The target is a phage gp6-like head-tail connector protein from Lactobacillus, or possibly one domain of it. The site is a largely charged surface formed by helices, a connecting loop and the chain ends. The binder is an antibody Fv, numbered sequentially along each chain.

Target sequence: MTLDELKTQLLQELNLDDTEENQSTLNALVEDSLSFVKDSVDSKADTEEMLQDGMFVRAVKTLATQMFYDRTLANGTSIGLRMMLSHLKGKVGSNGWLR

Starting design: VH: EVQLQQSGAELVKPGASVKLSCTASGFAITERGMHWVKQRPEQGLEWIGRIFANNGSIKYDPKFQGKATITADTSSNTAYLQLSSLTSEDTAVYYCARGLSPGYWGQGTTLTVSS VL: DIVLTQSQKFMSTSVGDRVSVTCKASQNVSSELAWYQQKPGQSPKALIYSASYRDSGVPDRFTGSGSGTDFTLTISNVQSEDLAEYFCQQSYSSTRTFGGGTKLEIK

Backbone model:
């Protein structure tokens, strides 16, 4: 999966019209969420390598969705997201992501 | 120790095809994306494409679609680059790499297309 | 395609100097930018990844900085062995691209 494919899928999952305004908002949220999830798991790993993992993709989409509806994260990150991050961290070995 | 051993130099005629190889040791090619890069003195480094051998996902730069075919054989731990309908513009050094951020690169294969 | 522009094609310096090689991306690449060194007759060698992290074995005199569109490779205390061509490379897009290169000459 590429980052552009992820953005397209999320636009559809949120049932948003494909407008410049919606794309701009979603791009920012996806990029912020991607940075957060990646830094929580392995900040040095290649992003596209991580995007090949279905749970990594779900974690990014989950955070972006939460931020779309609550930009301040007033109730913090969800328990489901934290469980996904914990699982993804278990995939990082002494040689980095997936080893 | 991680190593990428590329096949030897090739001298081929225009219109032919060639298949370059890149054999990995010290890691399995299913662990990381395997990339191919073309270098000509005046044009610098050009990314051709990459393969994720674990799921067969392939991406090409549009400039190389129809020219290049990237494959992998996990049983021999080898990635391949096939170039078709060769012209003088295909004369270059071709590198394979494990990843690109950071990348570990093979020694390169010189391809000369000459009549 | 994301175009990476290295505005200086050639740079000349002396041993002990400090030089900066710049790279400008045509659009935001976040911190998904690497720097490579290629010495004459050799394969490219990774210097910097994720904009500012040195690869294993790279001397401390090489530092990377920047994010978004403007990136810099700084070489402090230049040594004669730093004679090379330097390339930036982005991995933000699935279609990777390289800068045009900067040849560093040592007087």
């Amino acid at each position: 999966m590429t980052l552009d494919e992820l953005k397209t899928q999320l636009l559809q999952e949120l049932n948003l019209d494909d407008t410049e305004e919606n794309q701009s908002t979603l791009n920012a949220l996806v990029e912020d969420s991607l940075s957060f999830v990646k830094d929580s798991v392995d900040s040095k790993a290649d992003t596209e390598e991580m995007l090949q993992d279905g749970m990594f993709v779900r974690a990014v989409k989950t955070l972006a969705t939460q931020m779309f509806y609550d930009r301040t994260l007033a109730n913090g990150t969800s328990i489901g997201l934290r469980m996904m991050l914990s699982h993804l961290k278990g995939k990082v070995g002494s040689n980095g992501w997936l080893r | 120790e991680v190593q990428l051993q590329q096949s030897g130099a090739e001298l081929v005629k225009p219109g032919a095809s060639v298949k370059l190889s890149c054999t990995a040791s010290g890691f399995a090619i299913t662990e990381r994306g395997m990339h191919w890069v073309k270098q000509r003195p005046e044009q610098g480094l050009e990314w051709i494409g990459r393969i994720f051998a674990n799921n067969g996902s392939i991406k090409y730069d549009p400039k190389f679609q129809g020219k290049a075919t990237i494959t992998a054989d996990t049983s021999s731990n080898t990635a391949y680059l096939q170039l078709s309908s060769l012209t003088s513009e295909d004369t270059a050094v071709y590198y394979c790499a494990r990843g690109l951020s950071p990348g570990y690169w093979g020694q390169g294969t010189t391809l000369t297309v000459s009549s | 395609d994301i175009v990476l522009t290295q505005s200086q094609k050639f740079m000349s310096t002396s041993v002990g100097d400090r030089v900066s090689v710049t790279c400008k991306a045509s659009q935001n690449v976040s911190s998904e930018l690497a720097w490579y060194q290629q010495k004459p007759g050799q394969s490219p060698k990774a210097l910097i990844y994720s904009a500012s992290y040195r690869d294993s074995g790279v001397p401390d005199r090489f530092t990377g900085s920047g994010s978004g569109t403007d990136f810099t490779l700084t070489i402090s205390n230049v040594q004669s062995e730093d004679l090379a061509e330097y390339f930036c490379q982005q991995s933000y897009s699935s279609t990777r691209t390289f800068g045009g290169g900067t040849k560093l000459e040592i007087k």

All structures are computed, and every effect on binding is inferred from how a prediction model rates the interface, not from measurement.

At the start, heavy-chain Arg50 and light-chain Arg96 form salt bridges with target Glu48, and the latter also pairs with target Asp46. Heavy-chain Phe52 lies across target Glu48, Glu49 and Gln52. Light-chain Glu32 pairs with target Lys38, while light-chain Tyr49 and Tyr53 rest against target Lys44. Each candidate is built from, and compared with, the current lead, which is initially this design.

The first candidate carries heavy-chain Glu31→Ser in CDR-H1, where the glutamate only grazes target Glu49 and Arg99. It is expected to be a stronger binder and becomes the current lead. The serine makes faint contact with target Glu49, Trp97 and Leu98. No new bond appears, so the benefit may come from removing a negative charge near target Glu49.

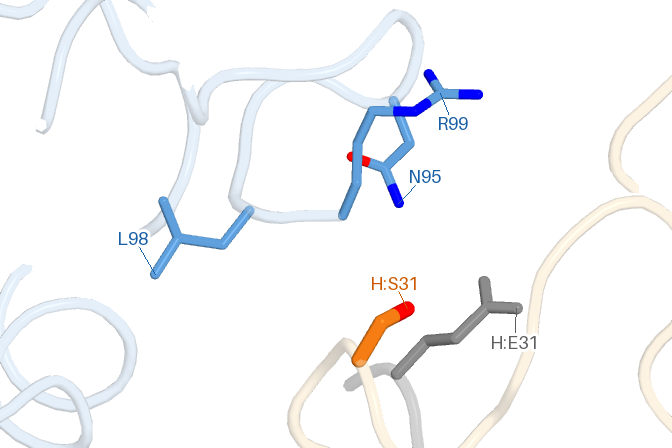
Heavy-chain Glu31→Ser is shown with target Asn95, Leu98 and Arg99, with the old side chain gray, the new one orange and target residues blue. These views use one predicted model apiece and draw its polar contacts as dashes; the text counts only contacts that most of the models share.

The second candidate combines heavy-chain Arg32→Pro and Phe52→Tyr with light-chain Tyr49→Leu. In the current lead, the arginine forms a salt bridge with target Glu49, the CDR-H2 phenylalanine covers target Glu48, Glu49 and Gln52, and the framework tyrosine meets target Lys44. The combination is superior by the score and is carried forward. The proline only brushes target Glu49 and Arg99, the leucine keeps the lysine contact, and the new tyrosine retains the ring packing while hydrogen-bonding to target Glu48. Elsewhere, heavy-chain Arg98 meets target Arg99, heavy-chain Ser101 gains a backbone hydrogen bond with target Asp46, and light-chain Ser50 bonds to target Lys38. These additions plausibly outweigh the lost salt bridge, although no single substitution can be credited.

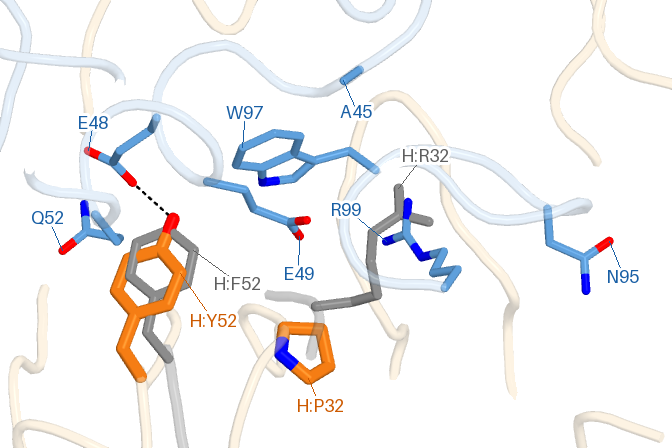
Heavy-chain Phe52→Tyr and Arg32→Pro are shown with target residues including Glu48, Glu49, Gln52 and Arg99.

Next come heavy-chain Leu100→Tyr and Ser101→Pro in CDR-H3, with light-chain Ser50→Asp in CDR-L2. The leucine skims target Asp46, the adjacent serine bonds to that residue's backbone, and the light-chain serine bonds to target Lys38 and the backbone of target Ser43. This candidate is expected to be a much weaker binder. The Fv repositions, with the tyrosine against target Asp46 and Glu49, the aspartate against target Lys44, and the proline making no lasting contact. Proline lacks a backbone NH and the aspartate does not reproduce the serine's hydrogen bonds, so either may contribute.

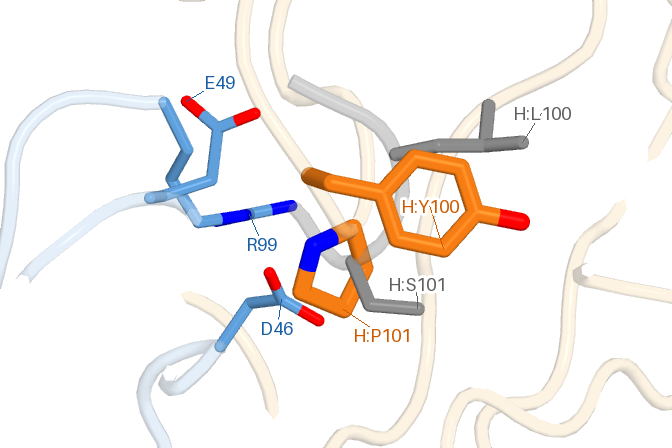
Heavy-chain Leu100→Tyr and Ser101→Pro are shown with target Asp46, Glu49 and Arg99, with the old binder laid onto the new pose.

Heavy-chain Tyr52→Leu, tested alone, replaces the ring that spans target Glu48, Glu49 and Gln52 and bonds to Glu48. The substitution is predicted to be very harmful. No reliable binding arrangement emerges. Since phenylalanine also supports a complex here, leucine probably lacks the broad, flat surface needed to cover these side chains, as well as the hydroxyl.

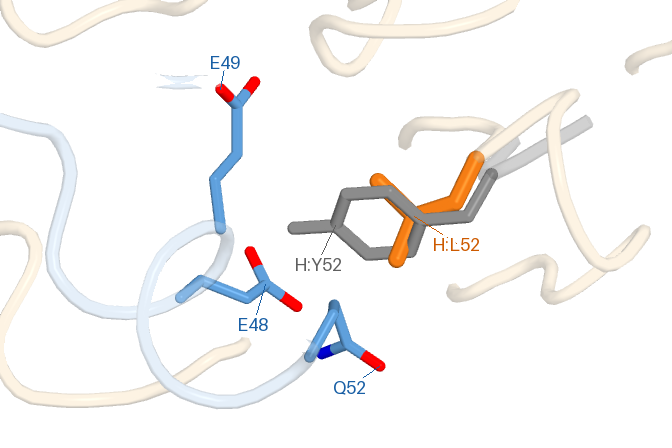
Heavy-chain Tyr52→Leu is shown with target Glu48, Glu49 and Gln52.

The fifth candidate joins heavy-chain Arg50→Leu and Gly99→Leu with light-chain Tyr92→Phe. The arginine pairs with target Glu48, and the glycine lies at the fringe of target Glu49 and Arg99. The CDR-L3 tyrosine rests on target Leu3 and Glu31 and hydrogen-bonds to target Lys7 and Glu31. By the score, the result is far inferior. The Fv cannot be placed with confidence. Losing a charge and a hydroxyl on a polar surface is a likely cause, and the added bulk in CDR-H3 may also matter.

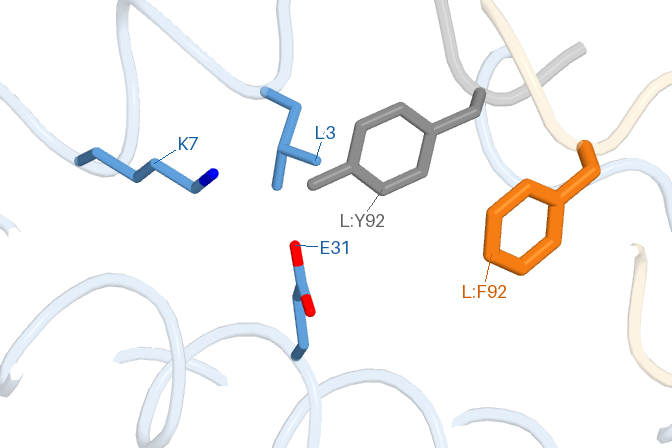
Light-chain Tyr92→Phe is shown with target Leu3, Lys7 and Glu31.

Heavy-chain Pro102→Gly is then combined with light-chain Tyr53→Asn and Arg96→Trp. The proline contacts target Ala45, the tyrosine lies against target Ser43 and Lys44, and the arginine bridges target Asp46 and Glu48. A much weaker binder is expected. The asparagine still reaches target Lys44, but neither the glycine nor the tryptophan holds a contact. Light-chain Ser50 loses its bond to target Lys38, and light-chain Glu32 comes close to the similarly charged target Asp46. Removing the positive charge from this acidic patch is a plausible, though not isolated, cause.

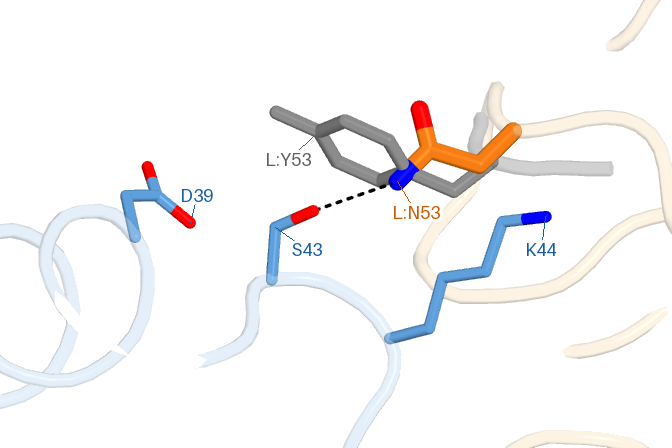
Light-chain Tyr53→Asn is shown with target Asp39, Ser43 and Lys44.

The seventh candidate has only heavy-chain Arg98→Tyr, at the base of CDR-H3, where the arginine lies against target Arg99 despite their like charges. This is predicted to be severely harmful. The modelled complex becomes uncertain. The contacts do not explain this well, because relieving repulsion might have helped. The arginine may stack usefully with its counterpart or support the shape of the loop.

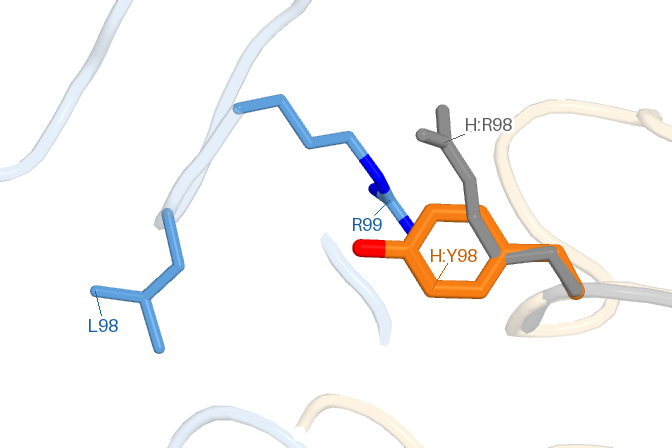
Heavy-chain Arg98→Tyr is shown with target Leu98 and Arg99, with the variant laid onto the earlier design's pose.

The eighth introduces light-chain Ser56→Glu, Tyr92→Asp and Arg96→Tyr. The serine is marginally in contact with target Lys44, the tyrosine engages target Leu3, Lys7 and Glu31, and the arginine pairs with target Asp46 and Glu48. The candidate is markedly inferior by the score, and its placement on the target is unresolved. Every change makes the Fv more negative, which probably suits the acidic residues facing CDR-L3 poorly.

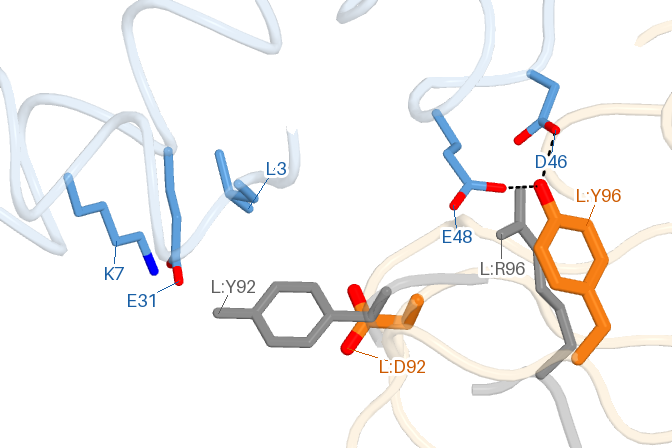
Light-chain Arg96→Tyr and Tyr92→Asp are shown with target Leu3, Lys7, Glu31, Asp46 and Glu48.

Light-chain Ser30→Asp and Ser56→Arg alter peripheral serines that lightly touch target Glu31 and Lys44, respectively. Together they are expected to give a far weaker binder. The aspartate has no persistent contact, while the arginine hydrogen-bonds to target Asn95. Light-chain Ser50 trades its bond to target Lys38 for one to the backbone of target Lys44. Each new charge is introduced near a like charge on the target, which may unsettle the light chain.

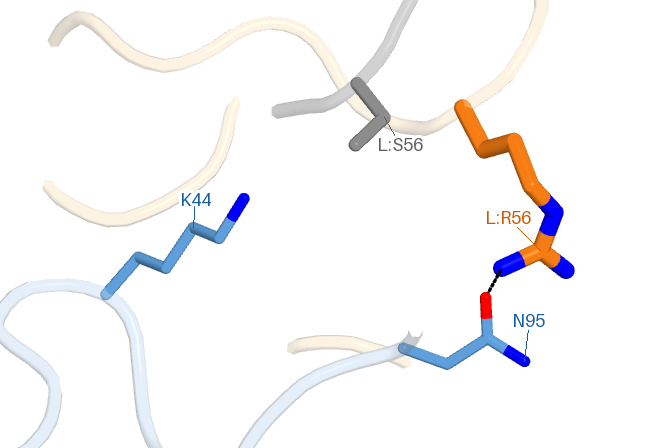
Light-chain Ser56→Arg is shown with target Lys44 and Asn95.

The tenth candidate carries light-chain Ser30→Tyr, Leu49→Tyr and Ser91→His. The serines graze target Glu31 and Asp46, respectively, and the leucine rests against target Lys44. The set is predicted to be strongly harmful. The tyrosine at position 30 settles against target Glu31, but the one at 49 scarcely reaches the lysine, and the histidine's contact stays slight. Light-chain Ser50 loses its bonds to target Lys38 and Ser43, suggesting that the larger side chains disturb the fit nearby.

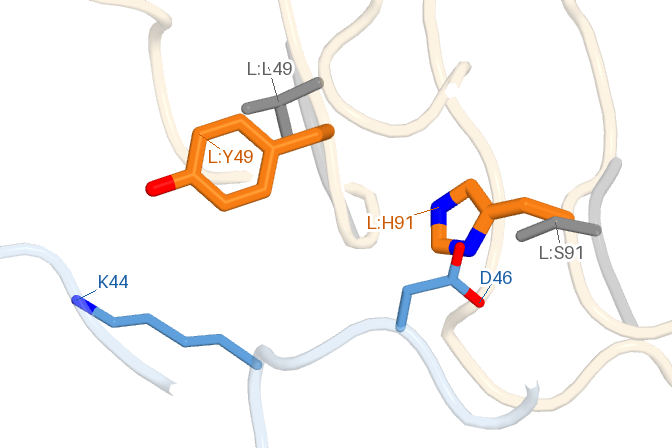
Light-chain Leu49→Tyr and Ser91→His are shown with target Lys44 and Asp46, with the old binder laid onto the new pose.

Heavy-chain Gly33→Ala is next paired with light-chain Leu49→Tyr. The CDR-H1 glycine bonds through its backbone to target Glu49, and the leucine contacts target Lys44. The score marks this candidate as far inferior. The alanine loses the hydrogen bond, perhaps because its methyl group prevents close approach. The tyrosine keeps the lysine contact, but light-chain Ser50 again loses its bonds to target Lys38 and Ser43. That recurrence hints that leucine at position 49 better accommodates its neighbor.

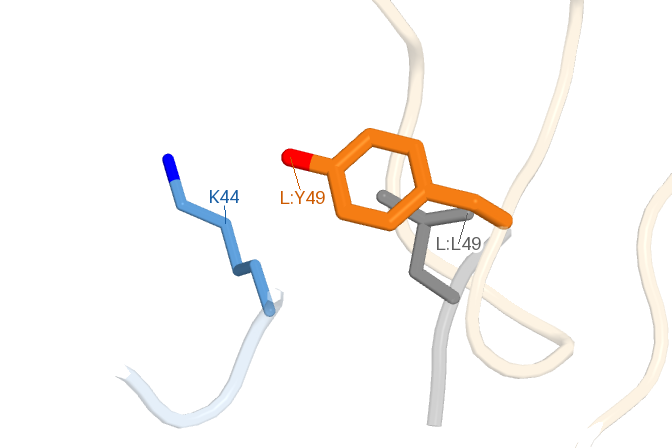
Light-chain Leu49→Tyr is shown with target Lys44.

The twelfth candidate combines heavy-chain Pro102→Gly with light-chain Asn28→Ser. The proline sits against target Ala45, and the CDR-L1 asparagine hydrogen-bonds to target Glu31. It is expected to be a stronger binder and becomes the current lead. Neither new residue maintains a target contact, and the backbone bond from heavy-chain Ser101 to target Asp46 disappears, so the contacts do not account for the gain. A more flexible CDR-H3 is one possibility. The result also suggests that the glycine was not the main liability in the sixth candidate.

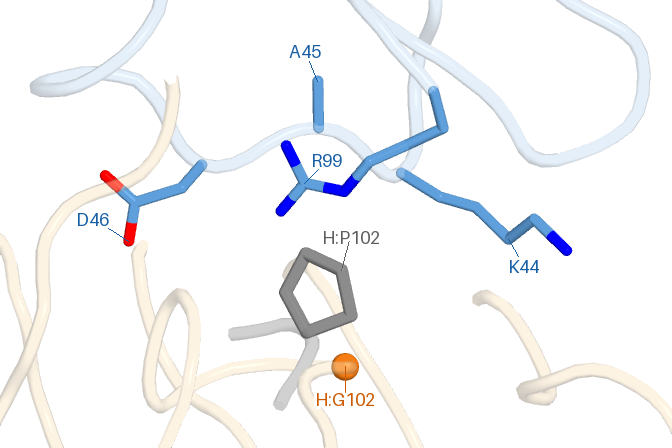
Heavy-chain Pro102→Gly is shown with target Lys44, Ala45, Asp46 and Arg99.

Light-chain Tyr92→Ser and Arg96→Trp follow, replacing the ring that meets target Leu3, Lys7 and Glu31 and the charge that bridges target Asp46 and Glu48. The pair is predicted to be highly harmful. The serine falls out of steady contact, and the tryptophan only skims target Asp46. Heavy-chain Tyr52 also loses its bond to target Glu48, which suggests that CDR-L3 helps position the other chain.

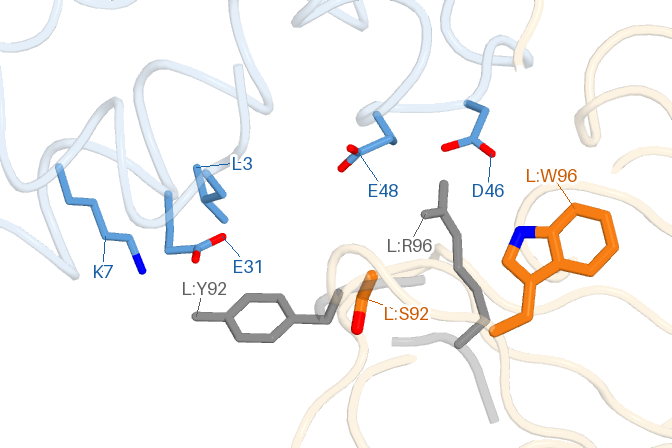
Light-chain Tyr92→Ser and Arg96→Trp are shown with target Leu3, Lys7, Glu31, Asp46 and Glu48.

The fourteenth candidate has heavy-chain Tyr52→Leu and light-chain Glu32→Asp. The tyrosine covers target Glu48, Glu49 and Gln52, while the glutamate pairs with target Lys38 and bonds to target Thr47. It is expected to be a much weaker binder, with no dependable complex. The leucine alone had this effect earlier, so little can be concluded about shortening the acid.

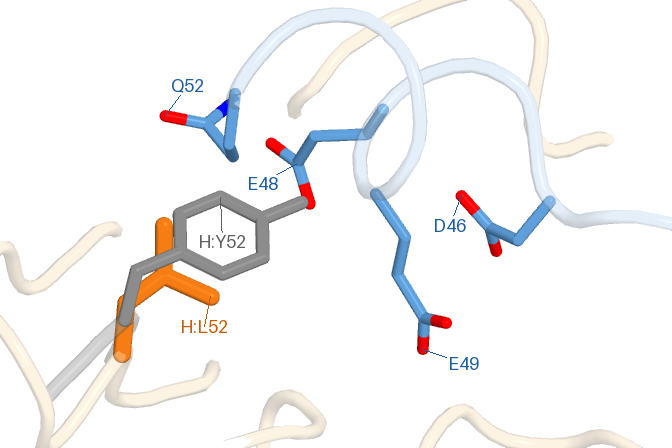
Heavy-chain Tyr52→Leu is shown with target Asp46, Glu48, Glu49 and Gln52.

Heavy-chain Tyr52→Arg comes with light-chain Ser50→Lys and Ser56→Val. The tyrosine has the contacts just described, the first serine bonds to target Lys38 and Ser43, and the second brushes target Lys44. This candidate is greatly inferior by the score. The arginine does form salt bridges with target Glu48 and Glu49, but heavy-chain Asn55 loses its bond to target Gln52. The lysine reaches the backbone of target Ala45 while sitting near target Lys38, and the valine makes no stable contact. Repulsion between the lysines and loss of the ring may outweigh the new charge pairs.

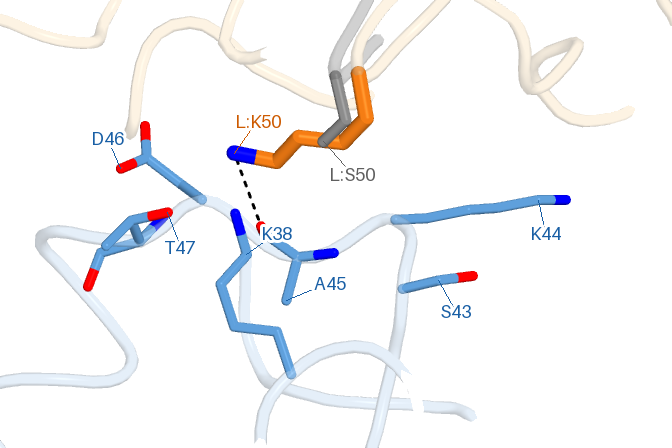
Light-chain Ser50→Lys is shown with target Lys38 and residues Ser43 through Thr47.

The sixteenth candidate pairs heavy-chain Arg50→His with light-chain Leu49→Asp, altering the partners of target Glu48 and Lys44, respectively. The prediction is that these are very harmful. The Fv moves, and the histidine holds no contact. The aspartate pairs with target Lys38 and bonds to the backbone of target Thr47, but it also approaches target Asp46, while light-chain Glu32 loses its own bridge to the lysine. The shorter, mostly neutral histidine probably cannot replace arginine, and the new acid may merely displace an existing pairing.

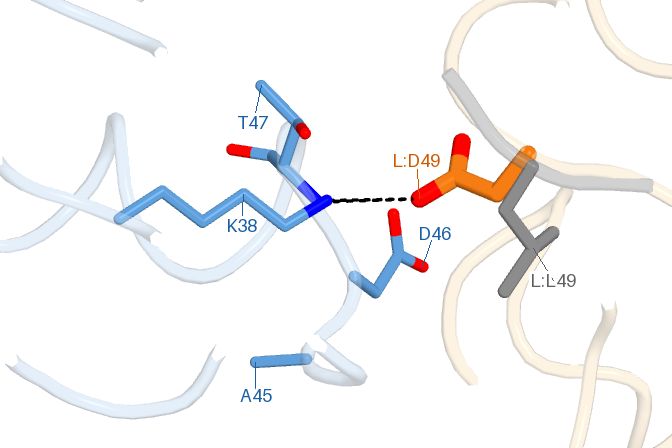
Light-chain Leu49→Asp is shown with target Lys38, Ala45, Asp46 and Thr47, with the old binder laid onto the new pose.

The twelfth candidate is the best overall. It carries heavy-chain Glu31→Ser, Arg32→Pro, Phe52→Tyr and Pro102→Gly, with light-chain Asn28→Ser and Tyr49→Leu. Its interface is confidently modelled, and it is expected to be a far stronger binder than the starting design.

Final design: VH: EVQLQQSGAELVKPGASVKLSCTASGFAITSPGMHWVKQRPEQGLEWIGRIYANNGSIKYDPKFQGKATITADTSSNTAYLQLSSLTSEDTAVYYCARGLSGGYWGQGTTLTVSS VL: DIVLTQSQKFMSTSVGDRVSVTCKASQSVSSELAWYQQKPGQSPKALILSASYRDSGVPDRFTGSGSGTDFTLTISNVQSEDLAEYFCQQSYSSTRTFGGGTKLEIK

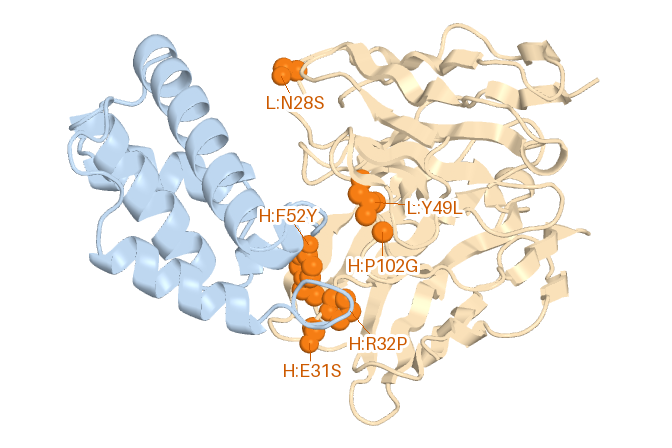
The final complex is shown with the target pale blue, the binder pale orange, and side chains that differ from the start as orange spheres.

The predictions favor a binder organized around target Asp46, Glu48, Glu49 and Gln52. That patch is served by arginines at heavy-chain 50 and light-chain 96, an aromatic ring (preferably tyrosine) at heavy-chain 52, and glycine at heavy-chain 33. Heavy-chain Asn55 and light-chain Ser94 add hydrogen bonds to target Gln52 and Glu48, respectively. Target Lys38, Ser43 and Lys44 are matched by an acid at light-chain 32, a small hydroxyl at light-chain 50, and packing from light-chain Leu49 and Tyr53. Tyrosine at light-chain 92 suits target Leu3, Lys7 and Glu31, and arginine is favored over tyrosine at heavy-chain 98 despite facing target Arg99.

The predictions disfavor glutamate at heavy-chain 31, leucine at heavy-chain 52, removal of the anchoring arginines, and added bulk or charge around light-chain Ser50. Only the preferences at heavy-chain 31, 52 and 98 rest on substitutions tested alone, so the others are more tentative. An extra salt bridge is not expected to be enough when it comes at the cost of the existing fit.